# Mutating an antibody Fv against BsmA

The target is biofilm peroxide resistance protein BsmA, from Enterobacterales: MLRALPAVTFSLSVTACGMLSDAPLPPPTEQAQLIGYAQTTTLKKIGTVSVTVSGGPDDADRAIQRQADEKGARYYTIVMKSEKTTLPGTWFSRAVLYR

The starting binder is an antibody Fv: VH: EVQLVESGGGLVQPGRSLRLSCTASGFTFSSYDMDWVRQAPGKGLEWVAEILYGSLRGHTEYAESVKGRFTISRDDSKSIVYLQMNSLRTEDTALYYCTRENQLTLGNEDSYYMDVWGKGTTVTVSS VL: DIQMTQSPSSVSASVGDRVTITCRASQSVGTDLNWYQQKPGKAPKLLIYKASTLQSGVPSRFSGSGSGTDFTLTISSLQPEDFASYFCQQSDEYPYTFGGGTKVEME

Computed backbone of the complex, before any changes:
Amino acid sequence: MLRALPAVTFSLSVTACGMLSDAPLPPPTEQAQLIGYAQTTTLKKIGTVSVTVSGGPDDADRAIQRQADEKGARYYTIVMKSEKTTLPGTWFSRAVLYR
Amino acid sequence: EVQLVESGGGLVQPGRSLRLSCTASGFTFSSYDMDWVRQAPGKGLEWVAEILYGSLRGHTEYAESVKGRFTISRDDSKSIVYLQMNSLRTEDTALYYCTRENQLTLGNEDSYYMDVWGKGTTVTVSS
Amino acid sequence: DIQMTQSPSSVSASVGDRVTITCRASQSVGTDLNWYQQKPGKAPKLLIYKASTLQSGVPSRFSGSGSGTDFTLTISSLQPEDFASYFCQQSDEYPYTFGGGTKVEME
Repeated sequence: MLRALPAVTFSLSVTACGMLSDAPLPPPTEQAQLIGYAQTTTLKKIGTVSVTVSGGPDDADRAIQRQADEKGARYYTIVMKSEKTTLPGTWFSRAVLYR
Repeated sequence: EVQLVESGGGLVQPGRSLRLSCTASGFTFSSYDMDWVRQAPGKGLEWVAEILYGSLRGHTEYAESVKGRFTISRDDSKSIVYLQMNSLRTEDTALYYCTRENQLTLGNEDSYYMDVWGKGTTVTVSS
Repeated sequence: DIQMTQSPSSVSASVGDRVTITCRASQSVGTDLNWYQQKPGKAPKLLIYKASTLQSGVPSRFSGSGSGTDFTLTISSLQPEDFASYFCQQSDEYPYTFGGGTKVEME
């Protein structure tokens, strides 16, 4: 399996952990961007997506990113990510999408 | 059998409050998003509110017509979803349905649909 | 908000007739389009989701088609229990929105 380390995945993990409620939205890019919940107050919510994947939490993050991009979202928040207790190595994640 | 049973409707004056309840049975309530949909007499359907399952912040969505006045909430231990309706107006008069929202994922595509509906509870707002 | 325009608003038909109901979205919703049936005094019942997938227990005379902005519900041979109102609904983005409904009534 070729692992390109997308800068987006690494950056999103660090940004999500450290975001404060007053941080400005990052400038738009060609891909949907992970933001903090407090940054969503001025955005139009356009839907939710969820994924169930084998592997680790990074695989769930990549799947969420793909879904957000395909739906044309500019930003998203991850509202749930957990390993299934009955299926080790299976990860569930949900995100809310914004325009 | 999967069931949703609404209660708490009634006749109230404008400006008053009501709290609707929807009791769920026959499925794992904590794994489903829940919605309220209303239907004014002789009219079509209007989506009112949604509450996501498993959300760290109790993620909710509202129709613009009710935002700031209505609050959706859930108690997973009792399998109940609530709609707190404040500052009621005559245009809120409707039959209120509780719905279960299901999701289908096919490849990278998700779809959402309301596959279970309650019988509804009637709210009449009149002087 | 995505406006859903249903036509016709009503149709008079006889048992055995083919009935076609259309639904148009004000912007593309992909295949995120559902159909519901509502009989008088009853709650809506899901018929079709994701434009064309039949819900369990729905007779095969019901079918859905379309994508993007234009969608069709077809009843291939109308039965007495099919006299009802039909609503389309998009679930592509918030707020979820319904069409105005189509009442199918006995001629």

Binder residues carry H: for the heavy chain or L: for the light chain, and unprefixed residues belong to the target. Numbering is sequential along each chain. Every structure and binding outcome here comes from computation, not experiment.

## The site

CDR-H3 and CDR-L3 meet the target's strand residues Lys45 to Ser50, while CDR-H2 covers Tyr37, Met80, Phe92 and Val96. Acidic binder side chains pair with Lys45, Arg94, Arg99 and the helical Lys71. Each mutant is made from the best design so far and compared with it.

## H:Gly54 to Trp

H:Gly54, in CDR-H2, only grazes Met80. All told, the Trp mutant is predicted to bind more weakly. No reliable pose emerges, but the large indole may not fit, or the loop may need glycine's flexibility.

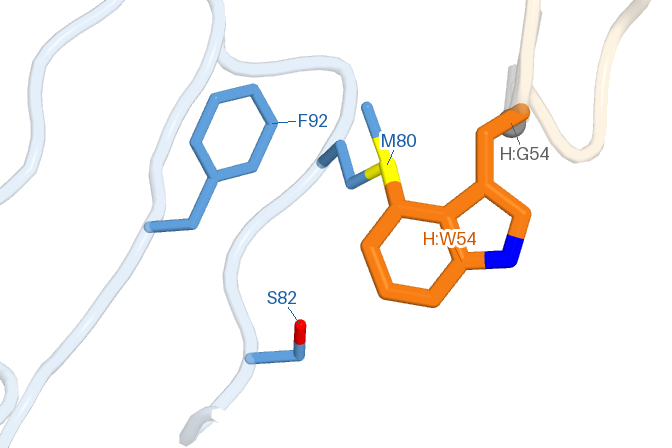
H:Gly54 to Trp, with the old residue gray, the new one orange, and target Met80, Ser82 and Phe92 blue. Here and below, any dashes link polar atoms that lie close in one sampled model; the text counts only contacts that most of the models share.

## H:Leu56 to Phe

In the same loop, H:Leu56 makes marginal contact with Val79. Taken alone, Phe is expected to give looser binding than the starting design. Its placement is uncertain, so contacts cannot explain the loss.

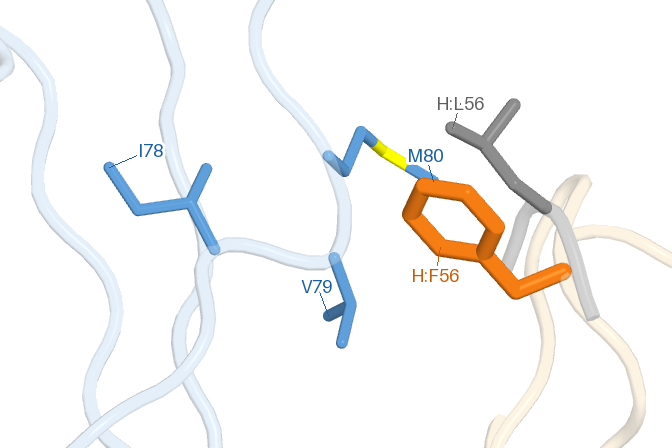
H:Leu56 to Phe, with target Ile78, Val79 and Met80.

## H:Glu109 to Leu

H:Glu109, in CDR-H3, has no lasting target contact. Following mutation to Leu, the target is predicted to be bound less well. There is no dependable pose, though negative charge may help near this basic site even without a fixed partner.

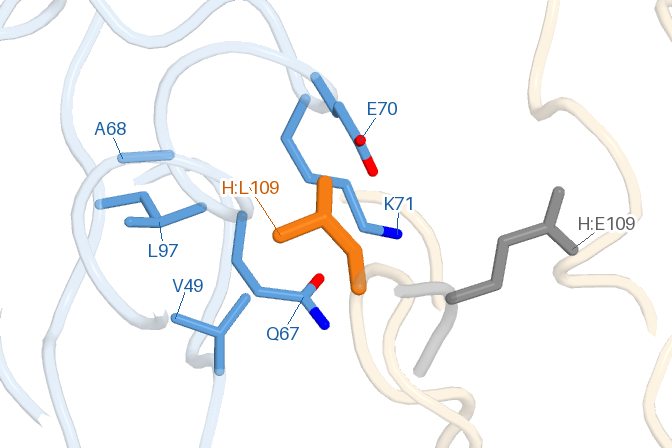
H:Glu109 to Leu, laid onto the earlier pose, with target residues including Val49, Gln67 and Lys71.

## L:Asp92 to Val

L:Asp92, in CDR-L3, forms a salt bridge with Lys71. With Val, the modelled interaction suffers. The new contacts are unresolved, but Val cannot pair with lysine's charge, which is the likely cost.

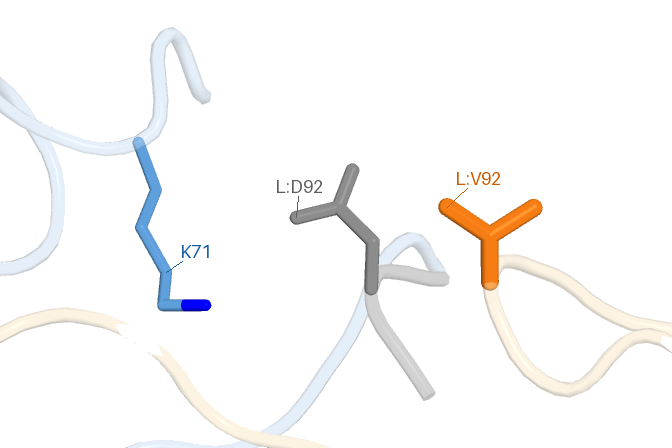
L:Asp92 to Val, with target Lys71.

## H:Asn108 to Arg

H:Asn108, in CDR-H3, makes a backbone hydrogen bond to Gln67. Arg seems to diminish predicted affinity, so the starting design stays. The mutant cannot be placed reliably; a long cation may be unwelcome beside the helix bearing Arg66 and Lys71.

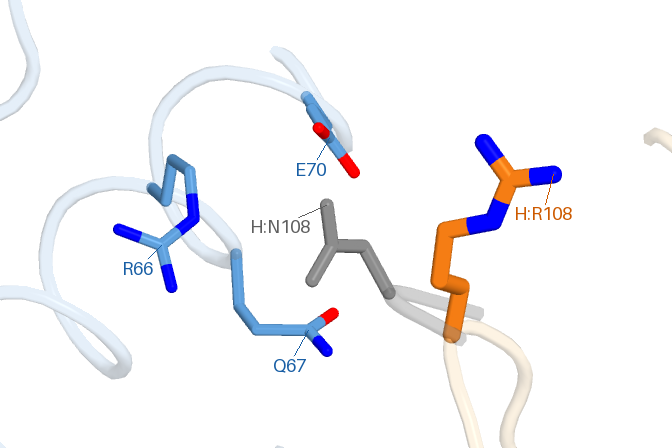
H:Asn108 to Arg, laid onto the earlier pose, with target Arg66, Gln67 and Glu70.

## H:Asn108 to Asp

The same Asn, bonded through its backbone to Gln67, now becomes Asp. All told, this mutant is predicted to bind far more strongly, and it becomes the best design so far.

Asp keeps the backbone bond and adds a salt bridge with Arg66. It supplies negative charge with almost no change in size, so charge matching plausibly explains both this gain and the loss with Arg. Elsewhere, H:Leu56 meets Met80 and L:Asp92 gains a backbone hydrogen bond to Lys71, while H:Leu52 leaves Thr48 and H:Glu61 loses its salt bridge with Lys45.

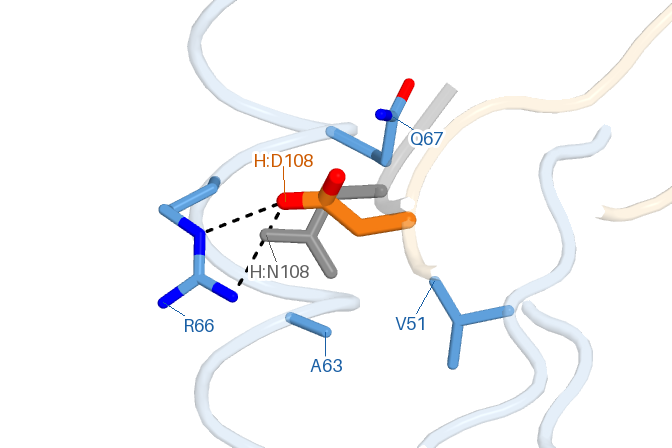
H:Asn108 to Asp, with the old binder laid onto the new pose beside target Val51, Ala63, Arg66 and Gln67.

## H:Gln103 to Trp

H:Gln103, in CDR-H3, hydrogen-bonds to Ser50. Following mutation to Trp, predicted binding is far worse than for the best design so far. No trustworthy pose is available, but the rigid ring may be too bulky for this spot against the strands.

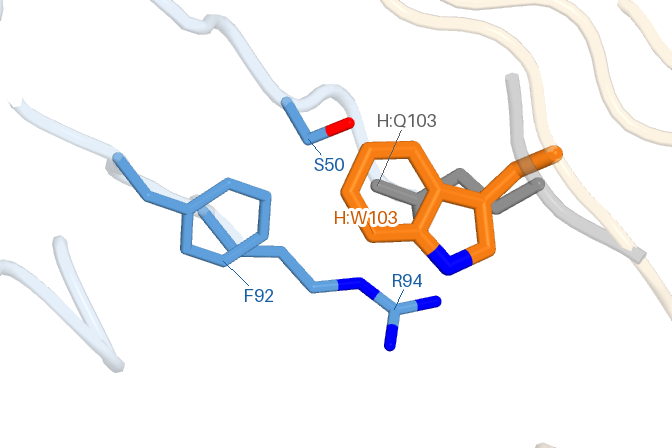
H:Gln103 to Trp, laid onto the earlier pose, with target Ser50, Phe92 and Arg94.

## L:Glu93 to Leu

L:Glu93, in CDR-L3, rests against Ile46 and forms a salt bridge with Arg99. With Leu, the computed interaction benefits, and the mutation is carried forward.

Leu gives up the salt bridge and lies against both Ile46 and Lys71. Lysine has a long hydrocarbon stem, so nonpolar packing here may be worth more than an ion pair that must compete with water.

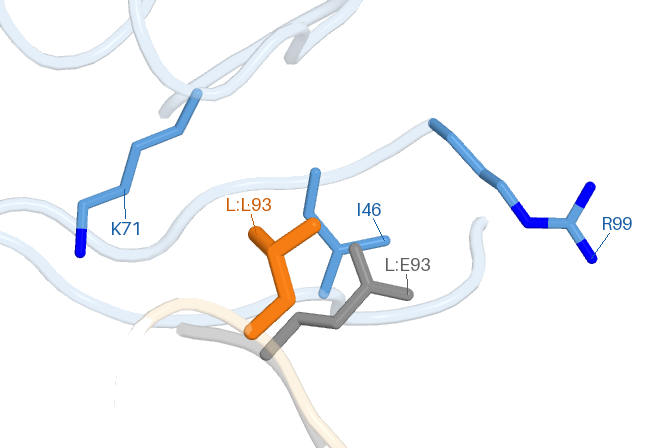
L:Glu93 to Leu, with target Ile46, Lys71 and Arg99.

## H:Arg57 to His

H:Arg57, in CDR-H2, has no consistent target partner at this stage. His seems to leave predicted affinity about the same, so Arg stays.

His touches Tyr37, H:Leu52 regains Thr48, and H:His59 replaces H:Leu56 against Val79. Added contacts need not bring a net gain.

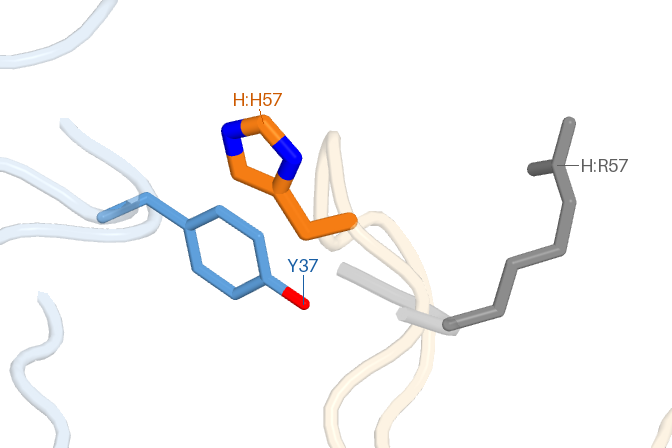
H:Arg57 to His, with the old binder laid onto the new pose beside target Tyr37.

## H:Leu56 to Phe, H:Gly107 to Thr and H:Tyr112 to Ser

H:Leu56 touches Val79 and Met80. In CDR-H3, H:Gly107 shares a backbone-to-backbone hydrogen bond with Thr52, and H:Tyr112 hydrogen-bonds to Thr48 and Ser50. Taken together, the mutations are expected to loosen binding, and none is kept.

H:Phe56 lies against Tyr37 and Val79, and H:Thr107 preserves the backbone bond, but H:Ser112 makes no stable contact. H:Gln103 and H:Thr105 also lose their hydrogen bonds to Ser50. Losing tyrosine's reach may matter, although H:Phe56 was already unfavorable alone in the starting design.

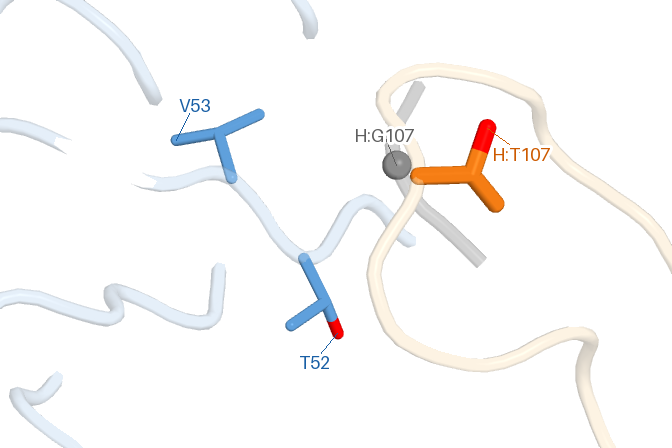
H:Gly107 to Thr, with target Thr52 and Val53.

## H:Gly107 to Met, L:Leu93 to Phe and L:Tyr94 to His

H:Gly107 bonds to the Thr52 backbone, and L:Leu93 touches Ile46 and Lys71. Its CDR-L3 neighbor L:Tyr94 covers Lys45, Ile46 and Gly47, with a main-chain hydrogen bond to Ile46. All told, this mutant is predicted to bind far more weakly and is set aside.

The backbone bonds survive, and L:Phe93 keeps leucine's partners, but L:His94 no longer packs against Ile46. Among other shifts, H:Leu52 leaves Arg94 and H:Glu50 gains a salt bridge with Lys45. Poorer packing around Ile46 may contribute, but no single mutation can be blamed.

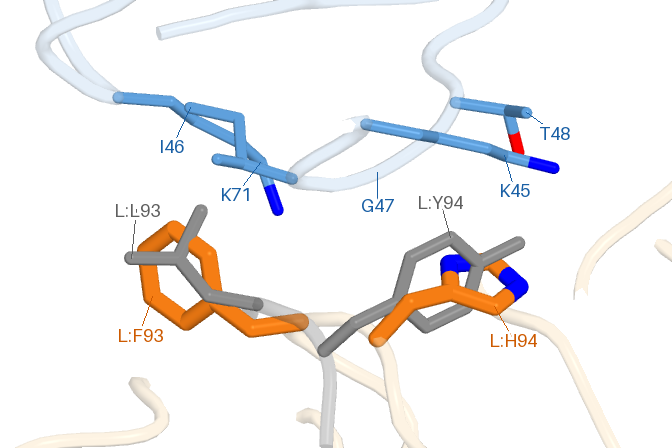
L:Tyr94 to His and L:Leu93 to Phe, with target Lys45 to Thr48 and Lys71.

## H:Gly58 to Val, H:Thr105 to Ile and L:Tyr94 to Trp

H:Gly58, in CDR-H2, has no regular target contact. H:Thr105, in CDR-H3, lies along Ser50, Val51 and Thr52 and hydrogen-bonds to Ser50, while L:Tyr94 covers Lys45 to Gly47. Taken together, the mutations are expected to tighten binding, and all three are carried forward.

H:Ile105 gives up the hydrogen bond but extends its packing to Phe92. L:Trp94 keeps tyrosine's contacts and adds Thr48, while H:Val58 finds no partner. Elsewhere, H:Arg57 meets Tyr37, and the hydrogen bonds from H:His59 to Lys45 and H:Gln103 to Ser50 disappear. Broader nonpolar coverage of the strands probably outweighs these losses, though the credit cannot be divided.

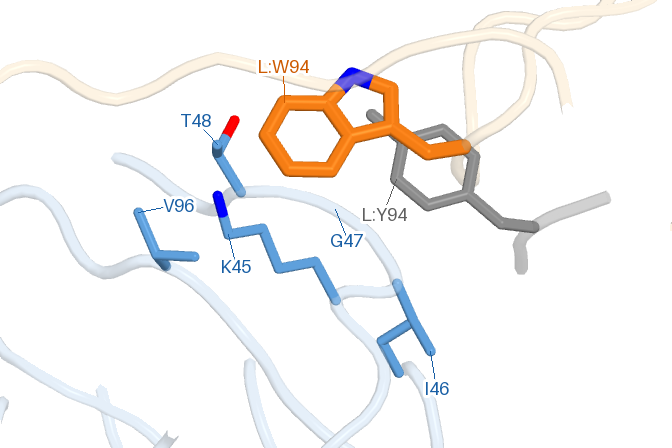
L:Tyr94 to Trp, with target Lys45 to Thr48 and Val96.

## L:Trp94 to Glu

L:Trp94 spans Lys45 to Thr48 and bonds to the Ile46 backbone. Following mutation to Glu, the target is predicted to be bound less well, so Trp stays.

Glu keeps the backbone bond and forms a salt bridge with Lys45, but loses Thr48. H:Leu52 also leaves Thr48 and Arg94, and H:Thr60 loses its backbone bond to Lys45. A broad ring apparently suits this position better than a complementary charge.

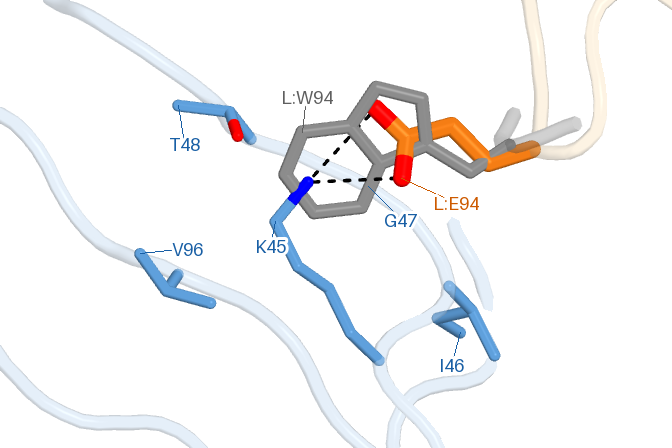
L:Trp94 to Glu, with target Lys45 to Thr48 and Val96.

## L:Leu93 to His

L:Leu93 sits against Ile46 and Lys71. With His, the modelled interaction suffers greatly, and Leu is retained.

His keeps both partners and even adds a hydrogen bond to the Lys71 backbone, so the contacts do not explain the drop. One possibility is the cost of stripping water from a polar ring.

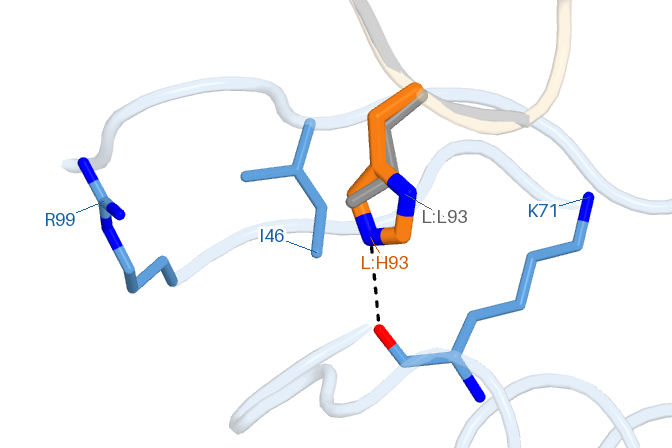
L:Leu93 to His, with target Ile46, Lys71 and Arg99.

## H:Leu56 to Ile, H:Arg57 to Pro and H:Leu104 to Val

H:Arg57 now touches Tyr37, whereas neither H:Leu56 nor the CDR-H3 residue H:Leu104 holds a steady contact. The combination seems to diminish predicted affinity and is not kept.

H:Pro57 still touches Tyr37, the other two remain unengaged, and H:Tyr112 gains a hydrogen bond to Thr48. These contacts offer no explanation; proline and the β-branched residues may alter the loops' preferred shapes.

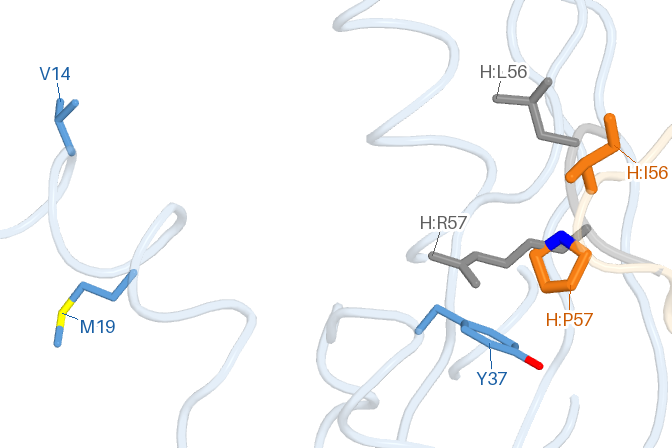
H:Arg57 to Pro and H:Leu56 to Ile, with target Val14, Met19 and Tyr37.

## H:Ser31 to Arg, H:Asp33 to Tyr and H:Tyr53 to His

In CDR-H1, H:Ser31 has no persistent contact and H:Asp33 forms a salt bridge with Arg94. H:Tyr53, in CDR-H2, rests on Met80. All told, this mutant is predicted to bind far more weakly and is dropped.

H:Arg31 finds no partner. H:Tyr33, H:His53 and H:Gln103 hydrogen-bond to Arg94, but the salt bridge and the Met80 contact are gone, as is some packing elsewhere. Neutral hydrogen bonds may be poor substitutes, although the mutations' separate effects are unknown.

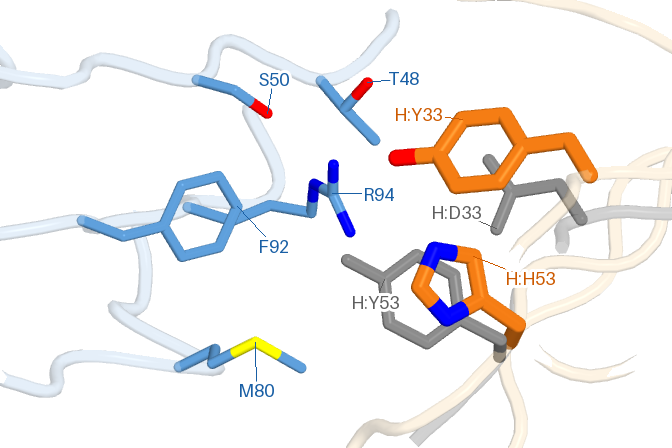
H:Asp33 to Tyr and H:Tyr53 to His, with target residues including Met80, Phe92 and Arg94.

## The resulting design

The best design overall is: VH: EVQLVESGGGLVQPGRSLRLSCTASGFTFSSYDMDWVRQAPGKGLEWVAEILYGSLRVHTEYAESVKGRFTISRDDSKSIVYLQMNSLRTEDTALYYCTRENQLILGDEDSYYMDVWGKGTTVTVSS VL: DIQMTQSPSSVSASVGDRVTITCRASQSVGTDLNWYQQKPGKAPKLLIYKASTLQSGVPSRFSGSGSGTDFTLTISSLQPEDFASYFCQQSDLWPYTFGGGTKVEME

It carries H:Gly58 to Val, H:Thr105 to Ile, H:Asn108 to Asp, L:Glu93 to Leu and L:Tyr94 to Trp. Its interface is confidently modelled, and its predicted binding is far better than that of the start.

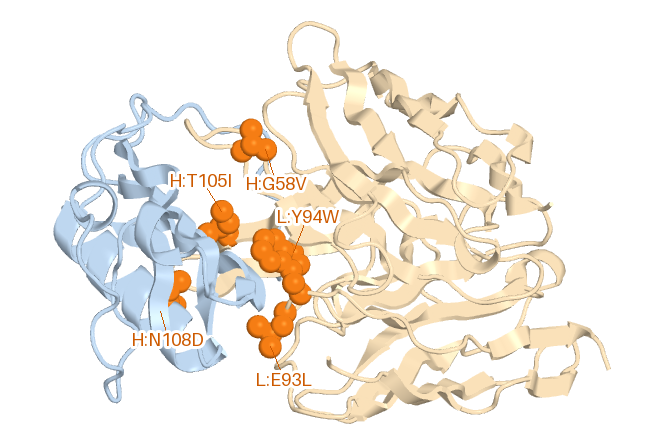
The whole final complex, with the target pale blue, the binder pale orange and the side chains that differ from the start as orange spheres.

## What BsmA wants from a binder

The predictions favor acidic side chains facing particular basic residues. The clearest case is H:Asp108 opposite Arg66, followed by L:Asp92 opposite Lys71. H:Asp33 pairs with Arg94 but is changed only in combination, and L:Asp32 pairs with Lys71 but is never varied.

Along the strands, they favor nonpolar packing: aliphatic L:Leu93 against Ile46, a broad aromatic such as L:Trp94 over Lys45 to Thr48, and possibly H:Ile105 reaching Phe92. CDR-H2 adds packing around Tyr37 and Met80, while H:Gly107, H:Asp110 and H:Tyr112 supply hydrogen bonds at Thr52 and Ser50.

They disfavor Trp at H:54 or H:103, Phe at H:56, Arg at H:108, and nonpolar replacements for L:Asp92 or H:Glu109. They also disfavor Glu or His at L:93 and Glu at L:94, even though each offers a salt bridge or hydrogen bond to the target.